Engineer: The target is a DNA/RNA-binding protein Alba-like domain-containing protein from candidate division MSBL1: MEEIRIGEKSKGEYISAVLWAFRNSHDSVVVAGLGTRISKSFDIVGEVVETLDNVEKKNSETFEKEGVPGIRITLSKREVEK

The starting antibody Fv, numbered sequentially along its heavy (H:) and light (L:) chains, is: VH: QVQLVQSGAEVKKPGSSVKVSCKASGGSIRYSAVSWVRQAPGQGLEWMGWIIPVLRRTNYAQKFQGRVIITADESSNTAYMELNSLKSEDTAVYYCAKEDDDDDDDDDDSDIEGVDIWGQGTMVTVSS VL: DIVLTQTPLSLPVSLGDQASISCRSSQSVVDDDGVTFLHWYLQKPGQSPKLLIYKVSNRFSGVPDRFSGSGSGTDFTLKISRVEAEDLGVYFCSQIDGAIRLTFGAGTKLELK

Backbone model:
Amino acid sequence: MEEIRIGEKSKGEYISAVLWAFRNSHDSVVVAGLGTRISKSFDIVGEVVETLDNVEKKNSETFEKEGVPGIRITLSKREVEK
Amino acid sequence: QVQLVQSGAEVKKPGSSVKVSCKASGGSIRYSAVSWVRQAPGQGLEWMGWIIPVLRRTNYAQKFQGRVIITADESSNTAYMELNSLKSEDTAVYYCAKEDDDDDDDDDDSDIEGVDIWGQGTMVTVSS
Amino acid sequence: DIVLTQTPLSLPVSLGDQASISCRSSQSVVDDDGVTFLHWYLQKPGQSPKLLIYKVSNRFSGVPDRFSGSGSGTDFTLKISRVEAEDLGVYFCSQIDGAIRLTFGAGTKLELK
């Protein structure tokens, strides 16, 4: 499972990284954001699921690192019937 | 563009409590910290704490721990700050503030990582 | 527990002057990723603070290019190349740490002589 930790790079750069991971045979990607990057992480996930018809948000988990709150958002390819 | 509109001015007696509201429009309060900052007359800015509604997490400045309660109601898109056991030195303008996370432009992605949207302020006067 | 110290606290100017405001932090304001979250705000009389400069040197949208920020480590500077009447007010430096806690300097009042 690929995990992309959100940092200083542009939102567009992270979106591109997530799209690339799904194009290169990954079935799931985790987007992880710490502190000030929590909102940016949700923005990135929103753009990815809007852009890719076959990807959905499966879950999100809160975590804490040394008193700093964070989020891990799991994206997966959806199973297509018909 | 997100906008924050706060409740009106209040006059309170020492020992009482005040609850200030901060309603957001043009964007959700759910995904980023809503901070509360106060400013006593002629003084600087003092951070009180925040809430991140999506995480159901709060963080309070040590000075206010035990006296401040910050909450959010996502259905009304409103954050609240309650300050208890008021003293005359709590006379101040109280601001809510947050990061503008309604950015639709993907190329000029300047991560501010700080507050850029402020409410208009709520004057709370504590006097006998 | 970071303290931001601004100097001067009052800066009298004539219109057209260059102005310079200093902010010194009691400790490094660089996060674990090497990013410096040092910001500048302007508060005009009767108004809320407005963001001016973020991350040391980046002008916020709509901020004129006569405003510039610089610095590193613990020493930071805001400069105004030619002061205009609309620039009068109180300038605050601010930092945000990894736990999203805000600290503000005491402010510098930019005012006419």

Analyst: Every structure and binding outcome here is computed rather than measured.

Engineer: Would a mutant with H:Y31T, H:L55F and L:I100Y lose its grip?

Analyst: Yes, its predicted grip loosens greatly. In the reference, our best design so far, H:Tyr31 rests on target Phe42, H:Leu55 on Thr62 and Ile71, and L:Ile100 on Gly35. The mutant has no reliable pose, so the cause is unclear.

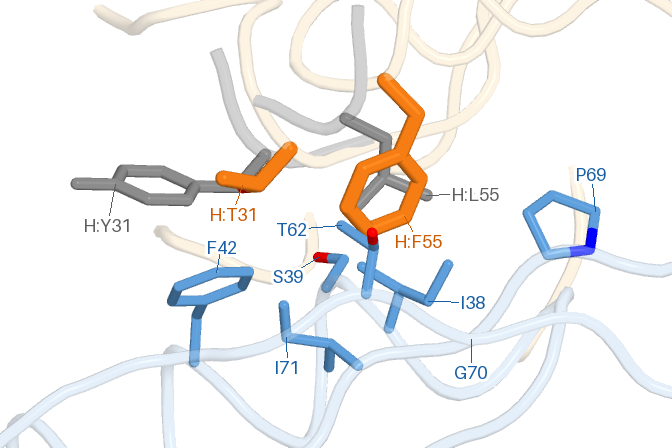
H:L55F and H:Y31T near target Phe42, Thr62 and Ile71, with old side chains gray, new ones orange and target residues blue. These views use one predicted model apiece and draw its polar contacts as dashes; only those that persist from model to model count as bonds in the text.

Engineer: Is H:Y31V with H:D111H and L:F37Q tighter or looser?

Analyst: Neither; predicted affinity roughly matches the reference. H:Val31 keeps target Phe42 and adds Ser39, while H:His111 replaces a salt bridge to Lys40 with packing. L:Gln37 gives up only glancing contacts. Gains and losses may cancel.

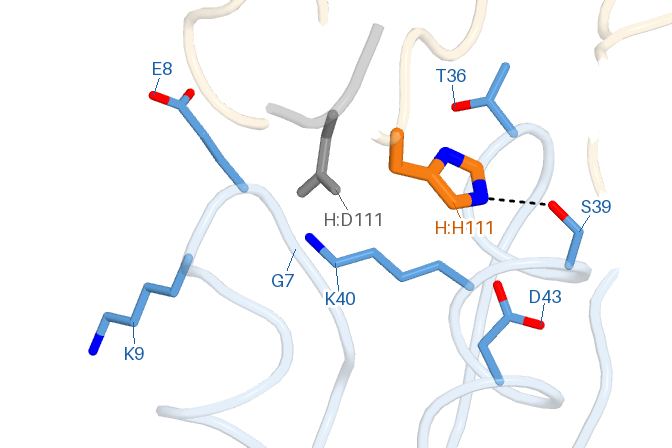
H:D111H near target Lys9 and Lys40.

Engineer: Do H:S32H, H:R57W and L:I100S make a stronger or weaker binder?

Analyst: Neither; modelled binding is about equivalent. H:Trp57 trades a salt bridge with target Glu64 for packing on Ile38, Thr62, Pro69 and Gly70. H:His32 hydrogen-bonds to Asp43, and L:Ser100 to the Gly35 and Thr36 backbone. Losses elsewhere, including H:Trp50 against Pro69, may offset these additions.

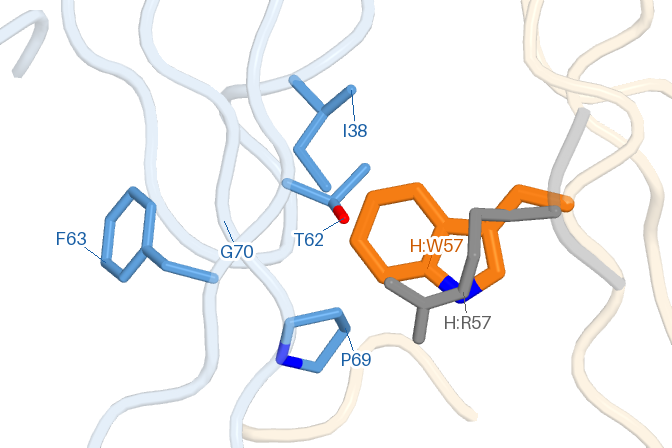
H:R57W near target Ile38, Thr62 and Pro69, with the old binder overlaid on the new pose.

Engineer: Would H:Y31F, H:L55F and H:D109T loosen the grip?

Analyst: Yes, the computed grip loosens, and the pose becomes uncertain. H:Asp109 lies against target Ser10 in the reference. Phenylalanine may be too bulky at H:55, but H:31 changes again too.

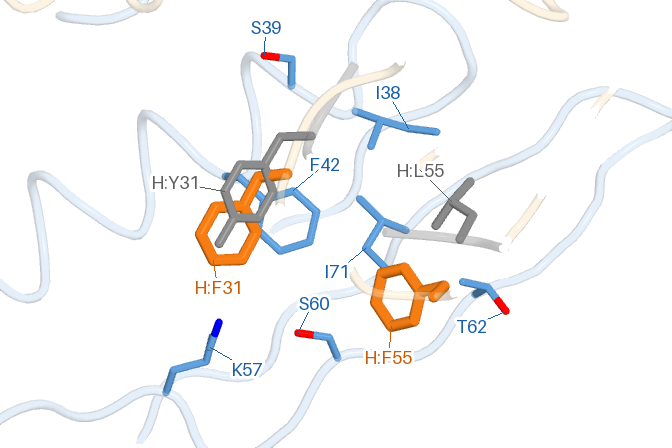
H:L55F and H:Y31F near target Phe42, Thr62 and Ile71.

Engineer: Tighter or looser with H:D101T and L:A99I?

Analyst: Neither, by prediction. H:Thr101 loses the aspartate's hydrogen bond to target Ser39, while the larger L:Ile99 settles against Val68, a plausible compensation.

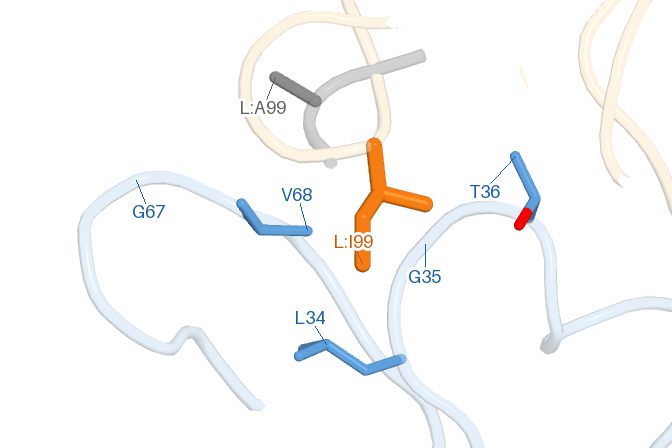
L:A99I near target Gly67 and Val68.

Engineer: Stronger or weaker with H:Y31R, H:S32A and H:L55F?

Analyst: Much weaker in prediction, without a trustworthy pose. H:Ser32 only grazes target Ser39, which casts suspicion on the other mutations. All three H:Phe55 mutants fare poorly, though each also replaces H:Tyr31.

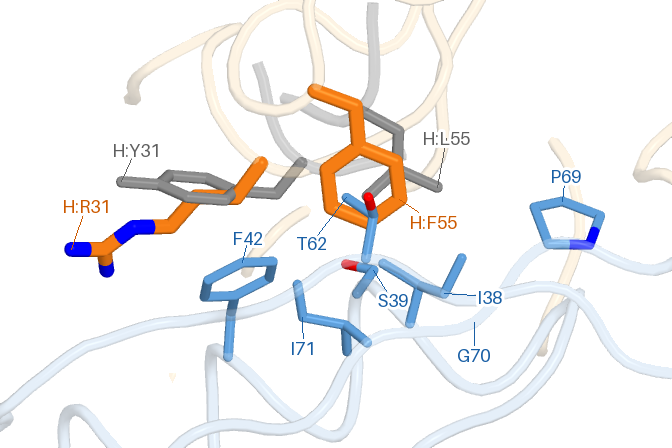
H:L55F and H:Y31R near target Phe42, Thr62 and Ile71.

Engineer: Would H:Y31M with H:D111E lose grip?

Analyst: Yes, the expected grip loosens. Glutamate keeps the charge that pairs H:Asp111 with target Lys40, and methionine could pack on Phe42, yet no dependable pose emerges to explain the loss.

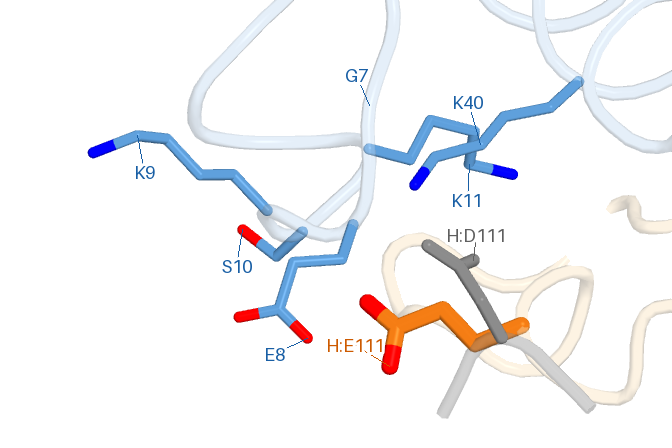
H:D111E near target Ser10, Lys11 and Lys40.

Engineer: Is H:E99D with H:D106F tighter or looser?

Analyst: Neither; computed affinity is about level. Either acid at H:99 just brushes target Thr36, and neither residue at H:106 makes lasting contact, so the added ring apparently has nothing to bury against.

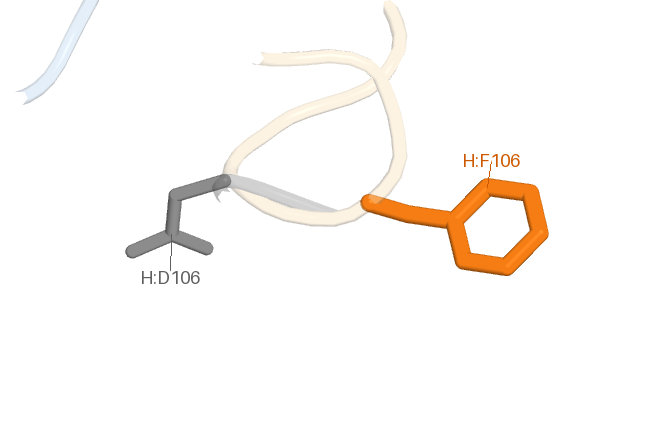
H:D106F, with the old binder overlaid on the new pose and no target residue close enough to draw.

Engineer: Stronger or weaker with H:Y31N, H:D101N and H:I112V?

Analyst: Stronger, as predicted, and this becomes the reference. H:Asn31 still meets target Phe42, so that contact needs no ring. H:Asn101 loses the Ser39 hydrogen bond but removes a negative charge near Asp43. H:112 stays clear of the target, while neighboring H:Glu113 exchanges its Thr36 hydrogen bond for a salt bridge to Lys40. Better charge matching may explain the gain, though no mutation is isolated.

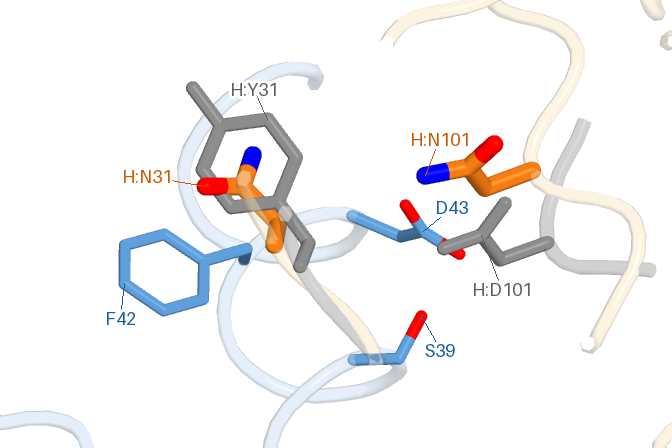
H:Y31N and H:D101N near target Ser39, Phe42 and Asp43.

Engineer: Would H:S32H with H:R57K loosen that grip?

Analyst: Yes, the modelled grip loosens. H:His32 packs against target Ser39, but H:Lys57 hardly reaches Glu64. The shorter lysine seems to lose arginine's salt bridge without supplying the packing that tryptophan offers.

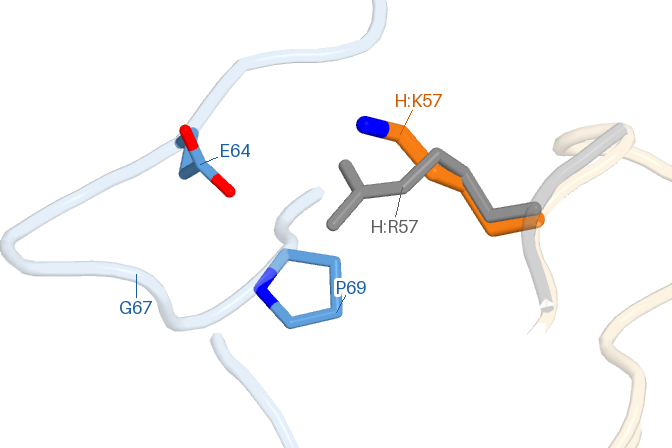
H:R57K near target Glu64 and Pro69.

Engineer: Tighter or looser with L:D33Y and L:G98P?

Analyst: Predicted to be tighter, so both mutations join the reference. L:Asp33 bridges to target Arg5 and Arg37 but sits near the like-charged Glu8. Tyrosine gives up those bridges and lies against Gly7 and Glu8, plausibly replacing repulsion with packing. L:Pro98 makes only light contact and may stiffen its loop, while L:Phe37 now packs on Thr36.

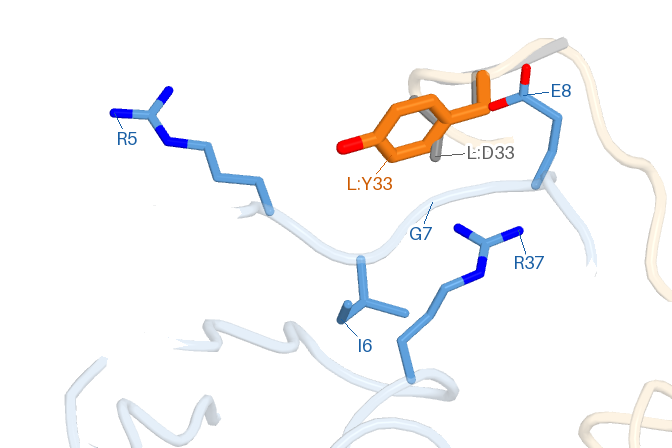
L:D33Y near target Arg5, Gly7, Glu8 and Arg37.

Engineer: Stronger or weaker with H:N31F, H:D103G and L:P98S?

Analyst: Weaker in the prediction. H:Phe31 keeps target Phe42 and the H:Gly103 backbone bonds to Asp43, but L:Ser98 loses a faint touch on Thr36, and H:Leu55 leaves Pro69. The contacts give no clear cause; glycine and serine might leave the loops too flexible.

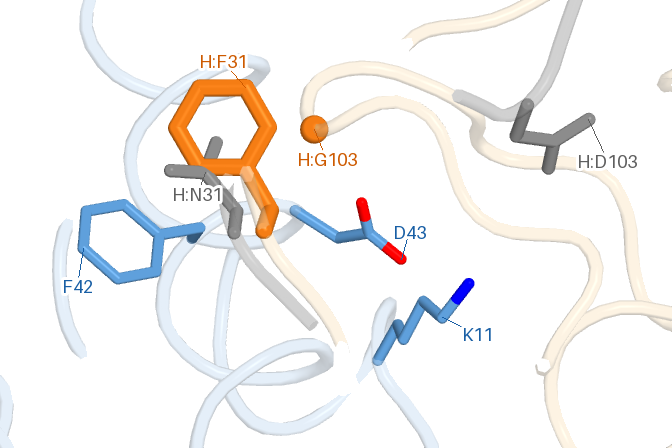
H:N31F and H:D103G near target Phe42 and Asp43.

Engineer: Would H:E113S with L:I100N lose grip?

Analyst: Yes, the predicted loss is large. H:Glu113 forms salt bridges with both target Arg37 and Lys40, which short, neutral serine cannot do. L:Asn100 keeps Thr36 and bonds to the Gly35 backbone, so the missing glutamate is the likelier cause.

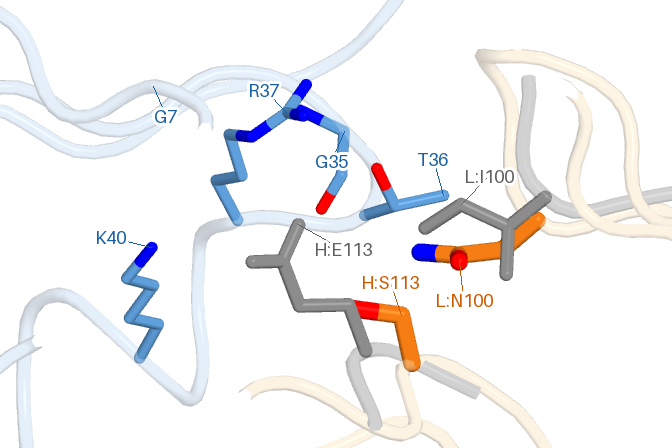
H:E113S and L:I100N near target Gly35, Thr36, Arg37 and Lys40.

Engineer: Tighter or looser with H:D111G, L:Y33F and L:F37Y?

Analyst: Looser, as modelled. L:Phe33 extends its packing to target Arg5 and Ile6, and L:Tyr37 bonds to Thr36 and Arg37. However, H:Gly111 abandons Ser10 and the Lys11 backbone, and H:Ser110 loses its Lys11 hydrogen bond. Those losses may outweigh the gains.

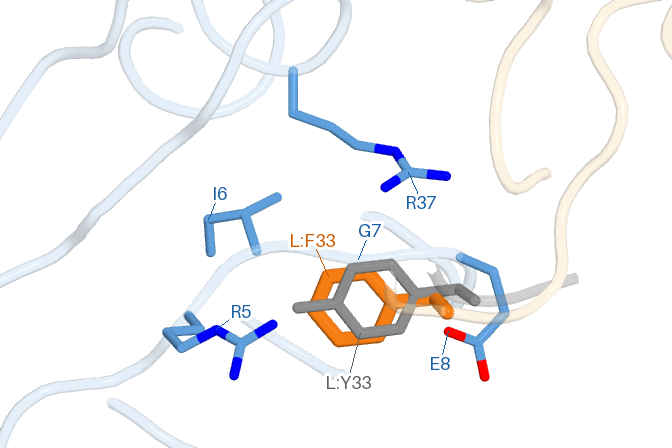
L:Y33F near target Arg5, Ile6, Gly7 and Glu8.

Engineer: Stronger or weaker with H:N101H, H:D108W and L:I96Y?

Analyst: Expected to be weaker, although each adds contacts. H:His101 bonds to target Ser39 and Asp43, H:Trp108 covers Gly12, Ile15 and Glu47, and L:Tyr96 packs on Thr36. A possible cost is that H:Asp106 now approaches the like-charged Glu47, and the H:Ser110 bond to Lys11 disappears.

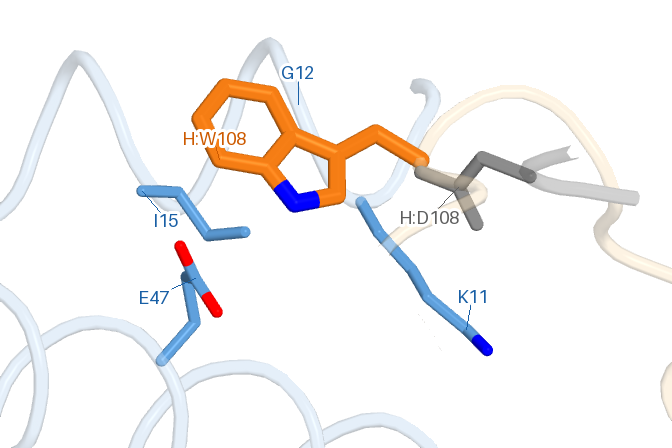
H:D108W near target Gly12, Ile15 and Glu47.

Engineer: Would H:R30K, H:N101S and H:D108Y loosen the grip?

Analyst: No, the computed grip stays about the same. H:Lys30 avoids arginine's closeness to the positive target Lys57, H:Ser101 bonds to Ser39 and Asp43, and H:Tyr108 packs on Lys11, Ile15 and Glu47. Losing H:Leu55 on Pro69 and the H:Ser110 bond to Lys11 may cancel any benefit.

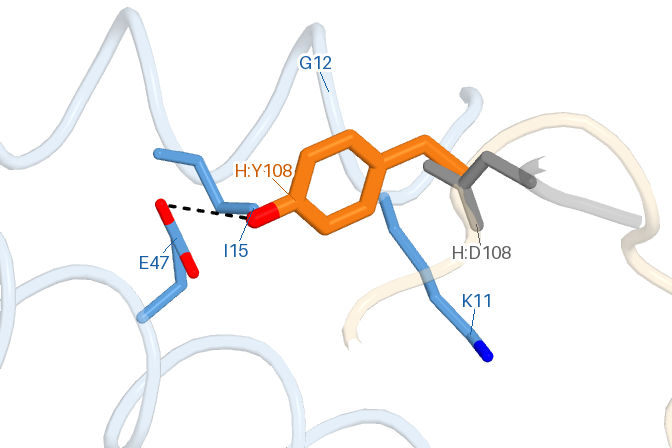
H:D108Y near target Lys11, Ile15 and Glu47.

Engineer: Tighter or looser with H:L55G, H:R57T and L:V35M?

Analyst: Far looser in prediction. H:Gly55 forfeits the packing on target Thr62 and Pro69, and H:Thr57 the salt bridge to Glu64. L:Met35 stays as marginal as valine, so the damage probably comes from stripping CDR-H2 of two anchors.

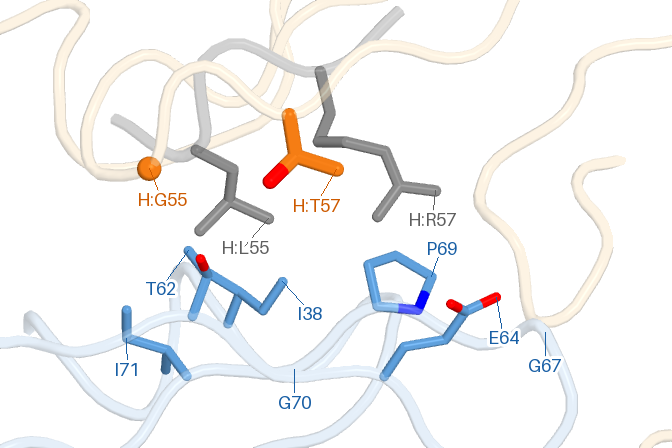
H:L55G and H:R57T near target Thr62, Glu64 and Pro69.

Engineer: Stronger or weaker with H:S110A, L:D31L and L:A99I?

Analyst: Weaker, by prediction. H:Ala110 lacks the hydroxyl to bond with target Lys11, and L:Leu31 lacks the charge to pair with Arg37. L:Ile99 again packs on Val68, apparently too little to repay both.

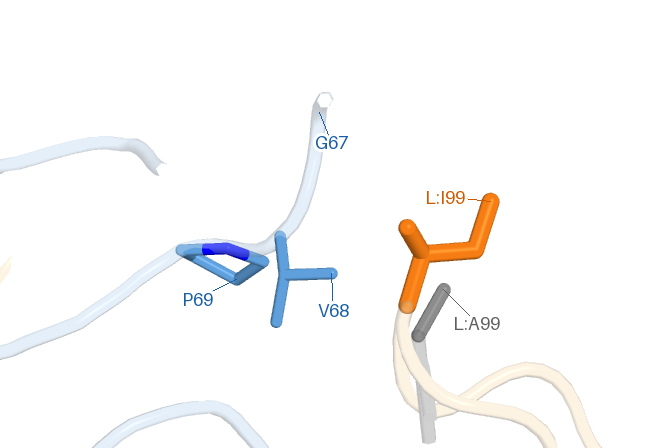
L:A99I near target Gly67, Val68 and Pro69.

Engineer: Which design comes out best?

Analyst: The one carrying H:Y31N, H:D101N, H:I112V, L:D33Y and L:G98P, with a confidently modelled interface and far better predicted binding than the start: VH: QVQLVQSGAEVKKPGSSVKVSCKASGGSIRNSAVSWVRQAPGQGLEWMGWIIPVLRRTNYAQKFQGRVIITADESSNTAYMELNSLKSEDTAVYYCAKEDNDDDDDDDDSDVEGVDIWGQGTMVTVSS VL: DIVLTQTPLSLPVSLGDQASISCRSSQSVVDDYGVTFLHWYLQKPGQSPKLLIYKVSNRFSGVPDRFSGSGSGTDFTLKISRVEAEDLGVYFCSQIDPAIRLTFGAGTKLELK

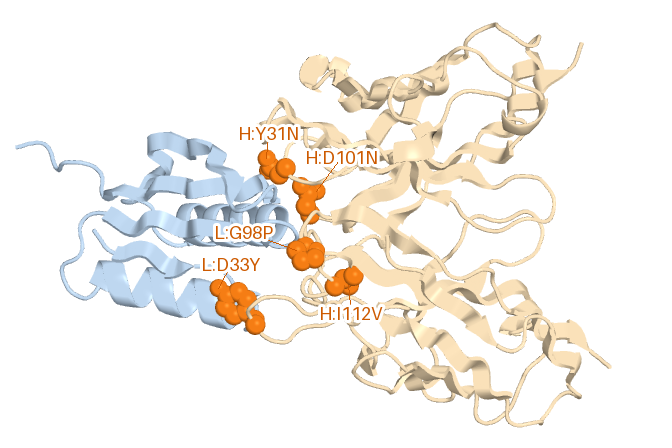
The whole final complex, target pale blue and binder pale orange, with side chains that differ from the start as orange spheres.

Engineer: What does this target want from a binder?

Analyst: The predictions favor acids facing its basic residues: H:Glu113 at Arg37 and Lys40, L:Asp31 at Arg37, and L:Asp32 at Lys65. They favor H:Arg57 opposite Glu64, and hydrogen-bonding H:Ser110 and H:Asp111 at Lys11.

Packing comes from H:Trp50 and H:Leu55 around target Pro69 and Thr62, H:Asn31 and H:Val54 at Phe42, and L:Phe37 and L:Ile100 around Thr36. Neutral residues appear preferable beside the target's acids, with L:Tyr33 at Glu8 and H:Asn101 near Asp43.

Since mutations always come in groups, individual roles remain inferences. Still, the predictions argue against phenylalanine or glycine at H:55, shorter side chains at H:57, removing the acids that face Arg37, and adding bulk that displaces existing contacts.